Client: Which surface does this nanobody cover on its target, a RelE/ParE family toxin from a Xanthobacter type II toxin-antitoxin system?

Target sequence: MSFRLRATARRNIETIDAYLRAESPAAAVRTASRFLSTFERLSLFPYSGEPSSRPGVRVTAVPGTRYIVTYRVLPTRDVEVIAVIHSAQNRKT

Starting nanobody: QVQLQESGGGLVQAGGSLRLSCAASGSTFSSYLMGWYRQAPGKLRELVAAITTDGEPLYADSVKGRFTISRDNAKNTVYLQMNSLKAEDTAVYYCNARRNLGGLSYKYWGQGTQVTVSS

Structure prediction before any mutation:
Amino acid sequence: MSFRLRATARRNIETIDAYLRAESPAAAVRTASRFLSTFERLSLFPYSGEPSSRPGVRVTAVPGTRYIVTYRVLPTRDVEVIAVIHSAQNRKT
Amino acid sequence: QVQLQESGGGLVQAGGSLRLSCAASGSTFSSYLMGWYRQAPGKLRELVAAITTDGEPLYADSVKGRFTISRDNAKNTVYLQMNSLKAEDTAVYYCNARRNLGGLSYKYWGQGTQVTVSS
Repeated sequence: MSFRLRATARRNIETIDAYLRAESPAAAVRTASRFLSTFERLSLFPYSGEPSSRPGVRVTAVPGTRYIVTYRVLPTRDVEVIAVIHSAQNRKT
Repeated sequence: QVQLQESGGGLVQAGGSLRLSCAASGSTFSSYLMGWYRQAPGKLRELVAAITTDGEPLYADSVKGRFTISRDNAKNTVYLQMNSLKAEDTAVYYCNARRNLGGLSYKYWGQGTQVTVSS
């Protein structure tokens, strides 16, 4: 099993990185490492996140950050990362 | 390219301990998700434990609290400390290295080391 990033998730990560680099380059590096570690966990344990209100979409926190990941498990059991968003933006939508 | 060599398997009585090692050769060990899998006769290979590139350990439920995975990037080595061994832990244990780069998945396997737990 593996993971892949949807285009929206890649753009989210790029925007977050640009914001953090302007504030603290060290925080940007640490946050990118936490994102990767979370994707690696999902690739091994695809159901370790929680179901969301959207059918087939799961959510999980990125430890050590204020970000969450939304994702789905494909029929191949691979993980598709849909979005990376700030936890304050994780409202039922 | 990564080459993996397991060691530390053997025969042990139930309740005993073993420590497995996996030495990696090749470049960029620190960039790999490292894992231990096992396969008993007639069963599918299953994940036992993994350790992320950031050093976070992950465990299958069947081994939580008994097994500990660790990595030493300076020595290009991953370890599996196995305590409180049970007969159902008998299997060939395989080291695995995985890397996801730009949507491409690279996987490498060791040749395996036998662990046998006797009653």

Consultant: Mainly a helical face, from target Ser33 to Leu44, plus Phe45 and the N-terminal segment. Numbering is sequential along each chain, not an antibody scheme. Every structure and outcome here is computed, not measured in a lab.

Client: Does binding get better or worse with threonine 53 to arginine, in the binder's CDR2?

Consultant: Much worse, the prediction says. Thr53 lies against target Glu40 and hydrogen-bonds to it through side chain and backbone. Arginine offers a complementary charge, yet the variant has no reliable placement, so charge alone seems insufficient.

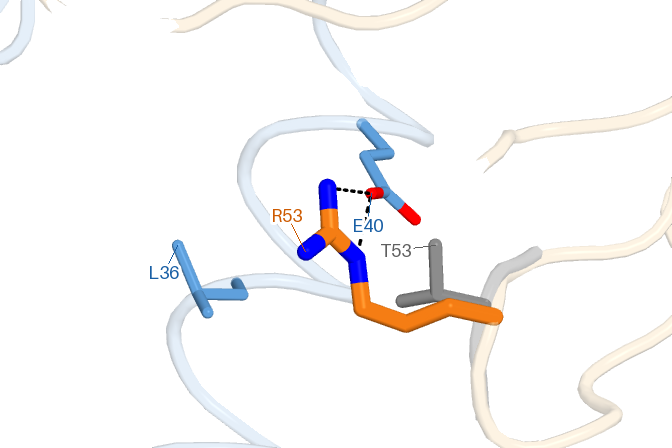
Threonine 53 to arginine near target Leu36 and Glu40, with the old side chain gray, the new one orange and target residues blue. Throughout, dashed lines are the polar contacts of just the one model drawn; the text goes by what most predictions agree on, which may be fewer bonds.

Client: Is leucine 33 to asparagine with glutamate 56 to tryptophan worse than the reference, our best design so far?

Consultant: Yes, it is predicted to be far worse, with no dependable pose. Binder Leu33, in CDR1, rests against target Glu40 and Leu44, while Glu56 forms a salt bridge with target Arg34 and a hydrogen bond with Ser37. Losing either the greasy contact or the polar ones could be responsible.

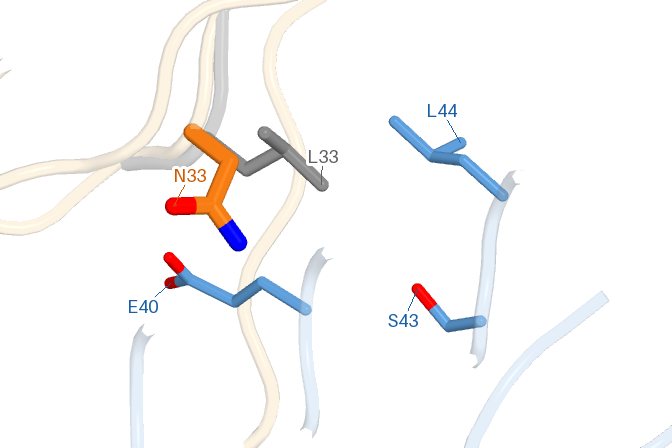
Leucine 33 to asparagine, overlaid on the reference pose, with target Glu40, Ser43 and Leu44.

Client: What's the likely effect of leucine 58 to tyrosine with asparagine 100 to serine?

Consultant: Likely a large loss in binding. Binder Leu58 contacts target Arg41 and Phe45, and Asn100, in CDR3, touches target Phe3 and hydrogen-bonds to its backbone. The variant has no convincing pose, and neither swap can be blamed alone.

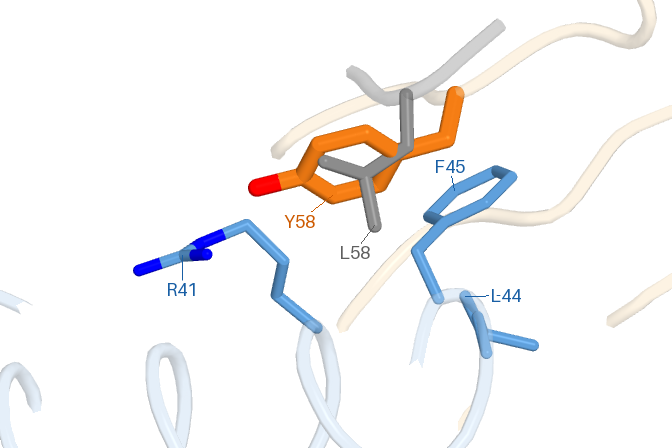
Leucine 58 to tyrosine, with target Arg41, Leu44 and Phe45.

Client: How does leucine 58 to arginine with lysine 107 to tyrosine affect complex formation?

Consultant: It is predicted to be strongly disfavoured, with no settled arrangement. Binder Lys107 only grazes target Met1. Arginine at 58 would bring positive charge near target Arg41, a possible cost that this pair doesn't isolate.

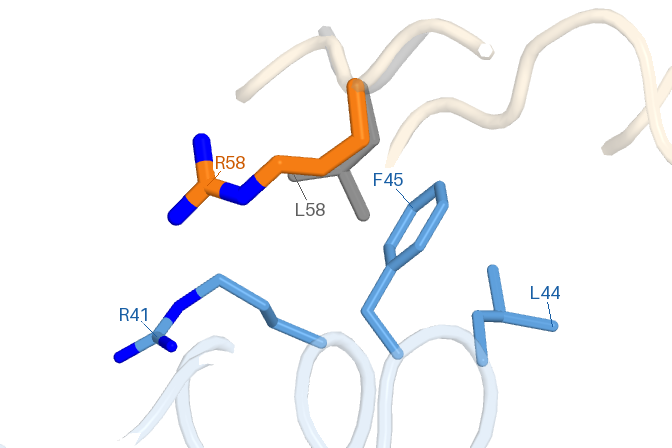
Leucine 58 to arginine, overlaid on the reference pose, with target Arg41, Leu44 and Phe45.

Client: Does leucine 58 to tryptophan with arginine 98 to isoleucine make a stronger or weaker binder?

Consultant: Much weaker, as modelled. Isoleucine cannot reproduce the hydrogen bond from binder Arg98 to the backbone of target Met1, and tryptophan reshapes the surface facing target Phe45. Without a trustworthy pose, the cause stays open.

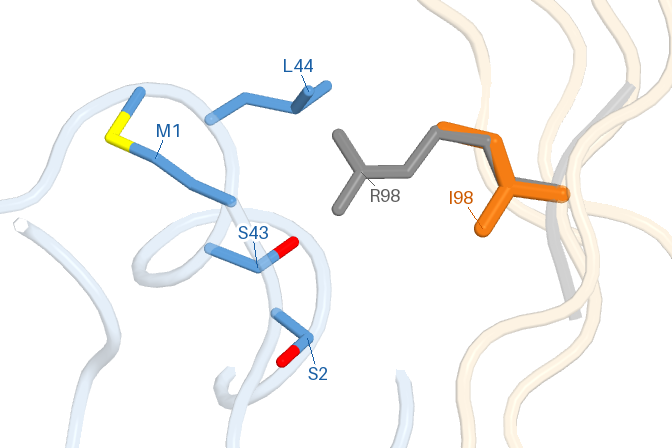
Arginine 98 to isoleucine, overlaid on the reference pose, with target Met1, Ser2, Ser43 and Leu44.

Client: Is aspartate 54 to asparagine favourable or unfavourable for binding?

Consultant: Favourable in the prediction, so this becomes the reference. Binder Asp54 touches target Ser33 and forms a salt bridge with Arg34. Asparagine gives up the bridge but hydrogen-bonds to Ser33. Its neutral amide can donate as well as accept, which may suit this serine-bearing stretch of helix.

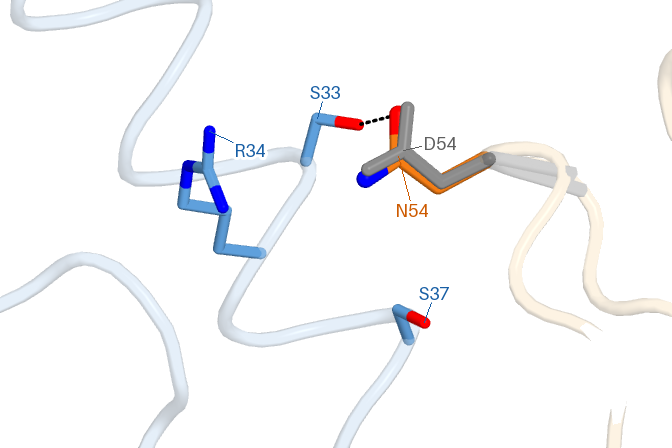
Aspartate 54 to asparagine, with target Ser33, Arg34 and Ser37.

Client: Is binding better or worse with leucine 33 to isoleucine and arginine 98 to glycine?

Consultant: Far worse, most likely, and the placement becomes uncertain. In the reference, binder Leu33 and Arg98 both lean on target Leu44. Isoleucine branches closer to the backbone and glycine may loosen CDR3, so either could disturb that fit.

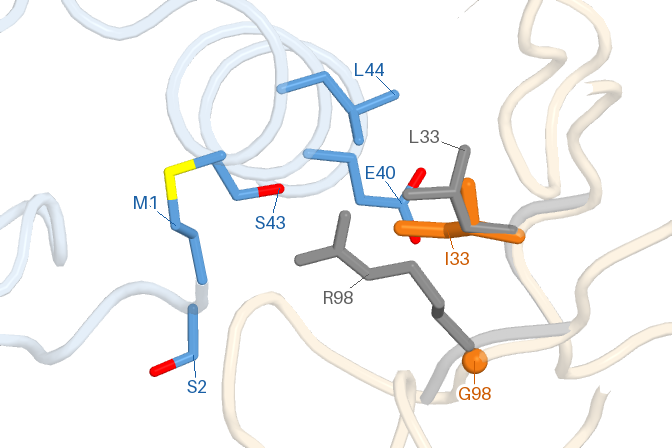
Leucine 33 to isoleucine and arginine 98 to glycine, overlaid on the reference pose, with target Met1, Ser2, Glu40, Ser43 and Leu44.

Client: Is threonine 53 to histidine with arginine 98 to valine worse than the reference?

Consultant: No, it is predicted to be better, and both swaps carry forward. His53 keeps threonine's bonds to target Glu40, adds a hydrogen bond to Ser33, and spreads against Ser33, Leu36 and Ser37. Binder Asn54 gains a bond to target Ser37 while sitting less snugly against Ser33. Val98 loses arginine's contacts with target Met1 and Leu44. Histidine's polar ring is a plausible source of the gain, but the swaps aren't separated.

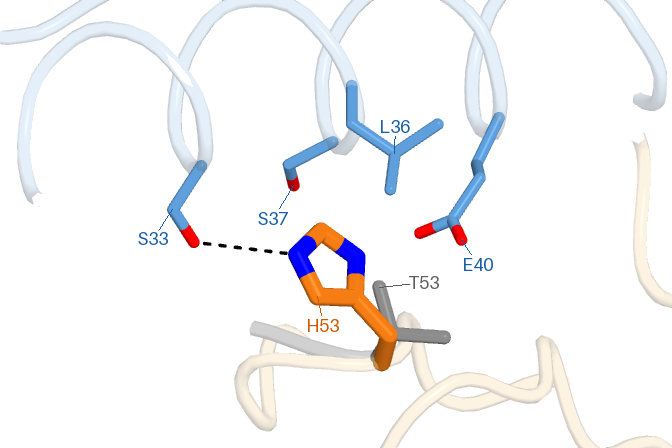
Threonine 53 to histidine, with target Ser33, Leu36, Ser37 and Glu40.

Client: What should I expect from threonine 52 to serine with asparagine 100 to threonine?

Consultant: Likely a large loss in binding, with no reliable pose. Binder Thr52 hydrogen-bonds to target Ser37 and touches Glu40. Serine keeps the hydroxyl but lacks the methyl, while threonine at 100 may miss the backbone of target Phe3.

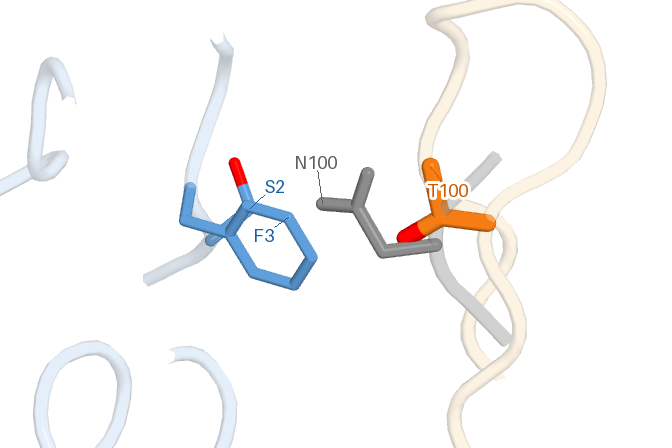
Asparagine 100 to threonine, overlaid on the reference pose, with target Ser2 and Phe3.

Client: What does histidine 53 to valine do to complex formation?

Consultant: It is predicted to be disfavoured. Valine still meets target Leu36 and Glu40 and keeps the backbone hydrogen bond, but the side-chain bonds to Ser33 and Glu40 vanish. Binder Asn54 also loses its bond to target Ser37. Nonpolar contact apparently replaces only part of histidine's contribution.

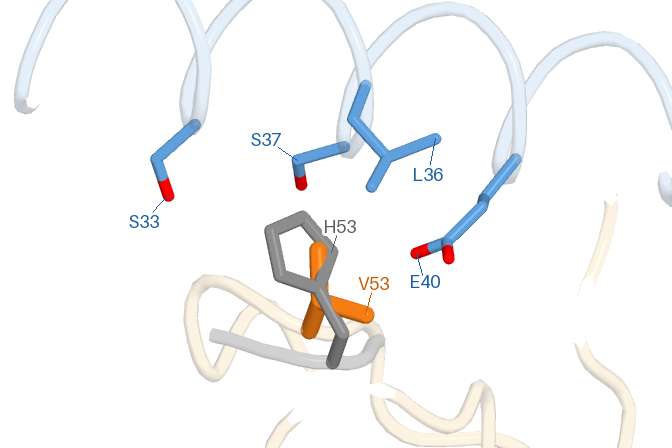
Histidine 53 to valine, with target Ser33, Leu36, Ser37 and Glu40.

Client: Is threonine 52 to serine with tyrosine 59 to histidine stronger or weaker than the reference?

Consultant: Much weaker by prediction, with no clear docking position. Binder Tyr59 only brushes target Phe45. Serine's recurrence suggests that the methyl of binder Thr52 matters, though neither variant isolates it.

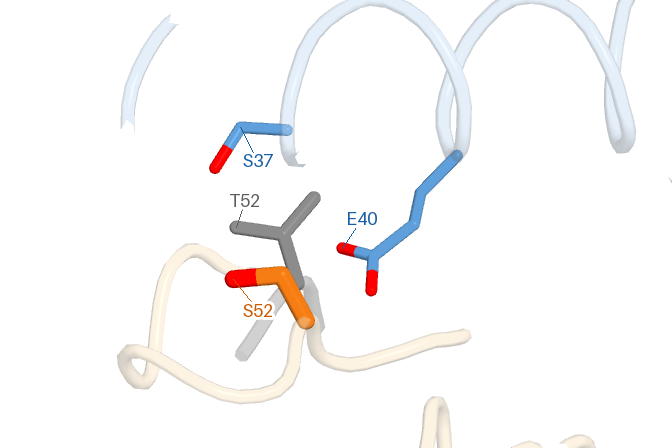
Threonine 52 to serine, with target Ser37 and Glu40.

Client: Is histidine 53 to valine with tyrosine 59 to valine favourable or unfavourable?

Consultant: Unfavourable, as computed. The same hydrogen bonds disappear as with Val53 alone, and either residue at 59 merely skims target Phe45. The swap at 53 seems enough to explain the loss.

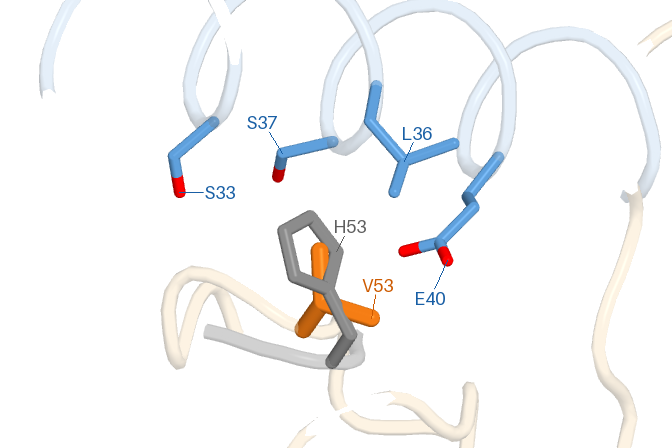
Histidine 53 to valine, with target Ser33, Leu36, Ser37 and Glu40.

Client: Does binding improve or worsen with threonine 52 to valine and serine 105 to glycine?

Consultant: It is expected to worsen sharply, leaving no credible pose. Valine has threonine's shape without the hydroxyl that bonds to target Ser37. Binder Ser105 hardly reaches target Ser2, but glycine could make CDR3 floppier, so both remain suspects.

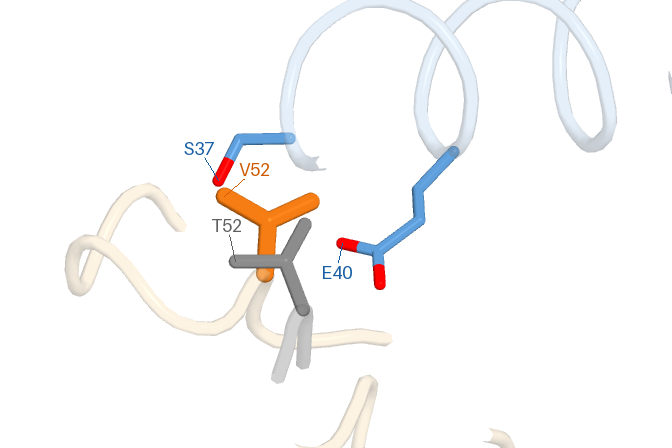
Threonine 52 to valine, with target Ser37 and Glu40.

Client: Is leucine 33 to lysine with histidine 53 to glycine worse than the reference?

Consultant: Yes, far worse in the prediction, with no dependable placement. Glycine removes the ring that spans the target helix, and lysine puts a charge beside hydrophobic target Leu44. Either could hurt.

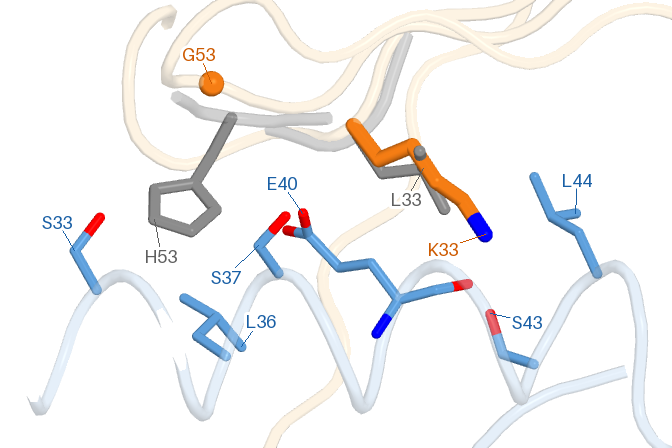
Histidine 53 to glycine and leucine 33 to lysine, overlaid on the reference pose, with target Ser33, Leu36, Ser37, Glu40, Ser43 and Leu44.

Client: What's the likely effect of leucine 58 to tyrosine with asparagine 100 to phenylalanine?

Consultant: Likely a gain in binding, and this becomes the reference. Phe100 gives up the hydrogen bond to target Phe3 but nestles among Phe3, Leu36, Phe39 and Glu40, a largely hydrophobic patch. Tyr58 keeps contact with target Phe45 and trades Arg41 for Leu44.

Elsewhere, binder Ala50 meets target Leu44, binder Leu104 meets target Arg4, and binder Gly103 pairs backbones with target Leu5. Binder Thr52 and Glu56 lose their bonds to target Ser37, as does binder Asn54 to target Ser33. Since Tyr58 fares badly alongside Ser100, the ring at 100 plausibly matters, although the background differs too.

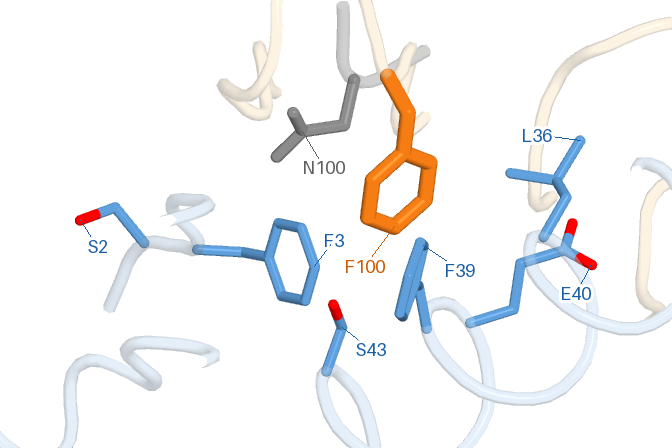
Asparagine 100 to phenylalanine, with target Ser2, Phe3, Leu36, Phe39, Glu40 and Ser43.

Client: How does histidine 53 to phenylalanine affect complex formation?

Consultant: It is predicted to be strongly disfavoured, with no settled pose. Phenylalanine is somewhat larger and lacks the nitrogens that bond to target Ser33 and Glu40. It may crowd those polar groups in a way the smaller valine avoids.

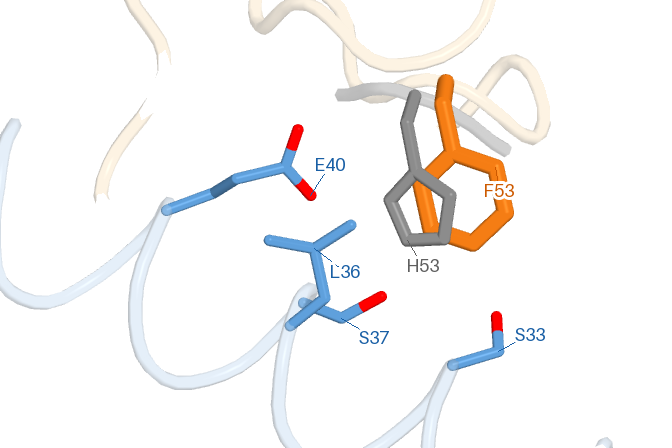
Histidine 53 to phenylalanine, overlaid on the reference pose, with target Ser33, Leu36, Ser37 and Glu40.

Client: Is leucine 33 to phenylalanine with tyrosine 58 to aspartate stronger or weaker?

Consultant: Much weaker, as modelled, and its placement is unreliable. Binder Leu33 and Tyr58 both cover target Leu44. Phenylalanine adds bulk there, while aspartate offers charge to a greasy surface, so either may be costly.

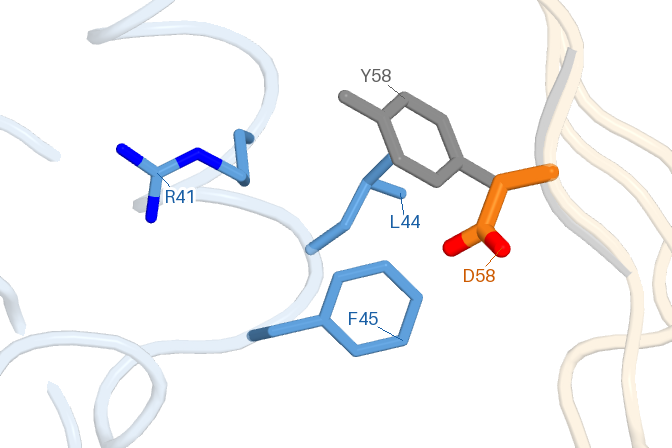
Tyrosine 58 to aspartate, overlaid on the reference pose, with target Arg41, Leu44 and Phe45.

Client: Is leucine 33 to phenylalanine alone favourable or unfavourable?

Consultant: Strongly unfavourable by prediction, again without a convincing pose. The space by target Glu40 and Leu44 seems to need leucine's shape as well as its hydrophobicity. This swap could explain the previous loss by itself, leaving the effect of binder Asp58 unknown.

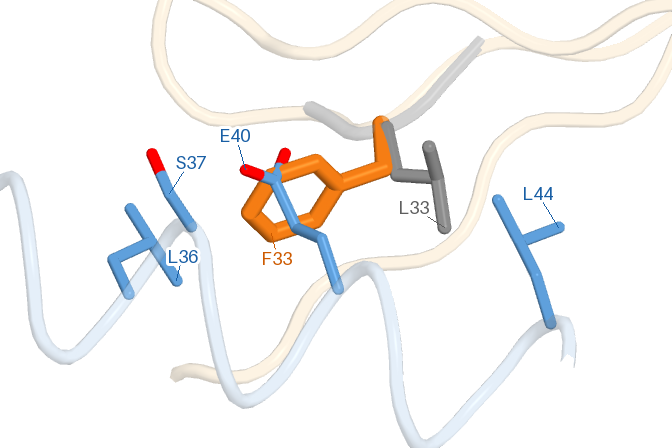
Leucine 33 to phenylalanine, overlaid on the reference pose, with target Leu36, Ser37, Glu40 and Leu44.

Client: Which design is best overall?

Consultant: The nanobody carrying His53, Asn54, Tyr58, Val98 and Phe100. It is predicted to bind far better than the start, with a confidently modelled interface.

Its sequence: QVQLQESGGGLVQAGGSLRLSCAASGSTFSSYLMGWYRQAPGKLRELVAAITHNGEPYYADSVKGRFTISRDNAKNTVYLQMNSLKAEDTAVYYCNAVRFLGGLSYKYWGQGTQVTVSS

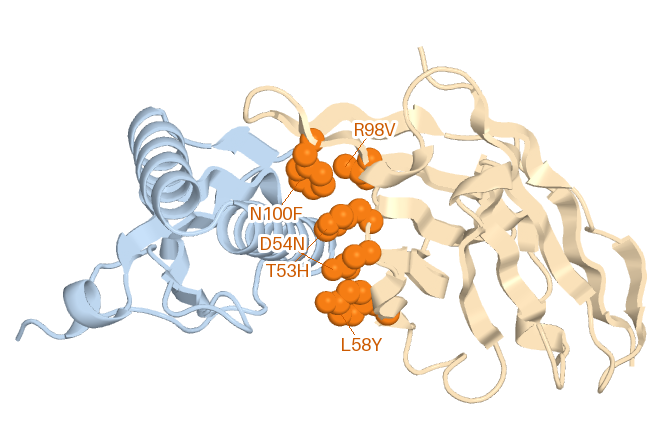
The whole final complex, with the target pale blue, the binder pale orange and side chains that differ from the start as orange spheres.

Client: What does this target want from a binder?

Consultant: The predictions favour a polar ring at binder position 53, bonding to target Ser33 and Glu40, and a neutral amide at 54 beside the serines. They favour phenylalanine at 100 against the patch around target Phe39, together with tyrosine at 58, which joins binder Leu33, Leu47 and Ala50 over target Leu44 and Phe45. CDR3 also runs along the target's N-terminal strand, where binder Gly103 and Ser105 pair backbones with target Leu5 and Phe3.

The clearest things to avoid in the binder are phenylalanine at 33 and arginine, phenylalanine or, less severely, valine at 53. Keeping Thr52 and leaving 58 uncharged also look prudent, though that rests only on paired swaps.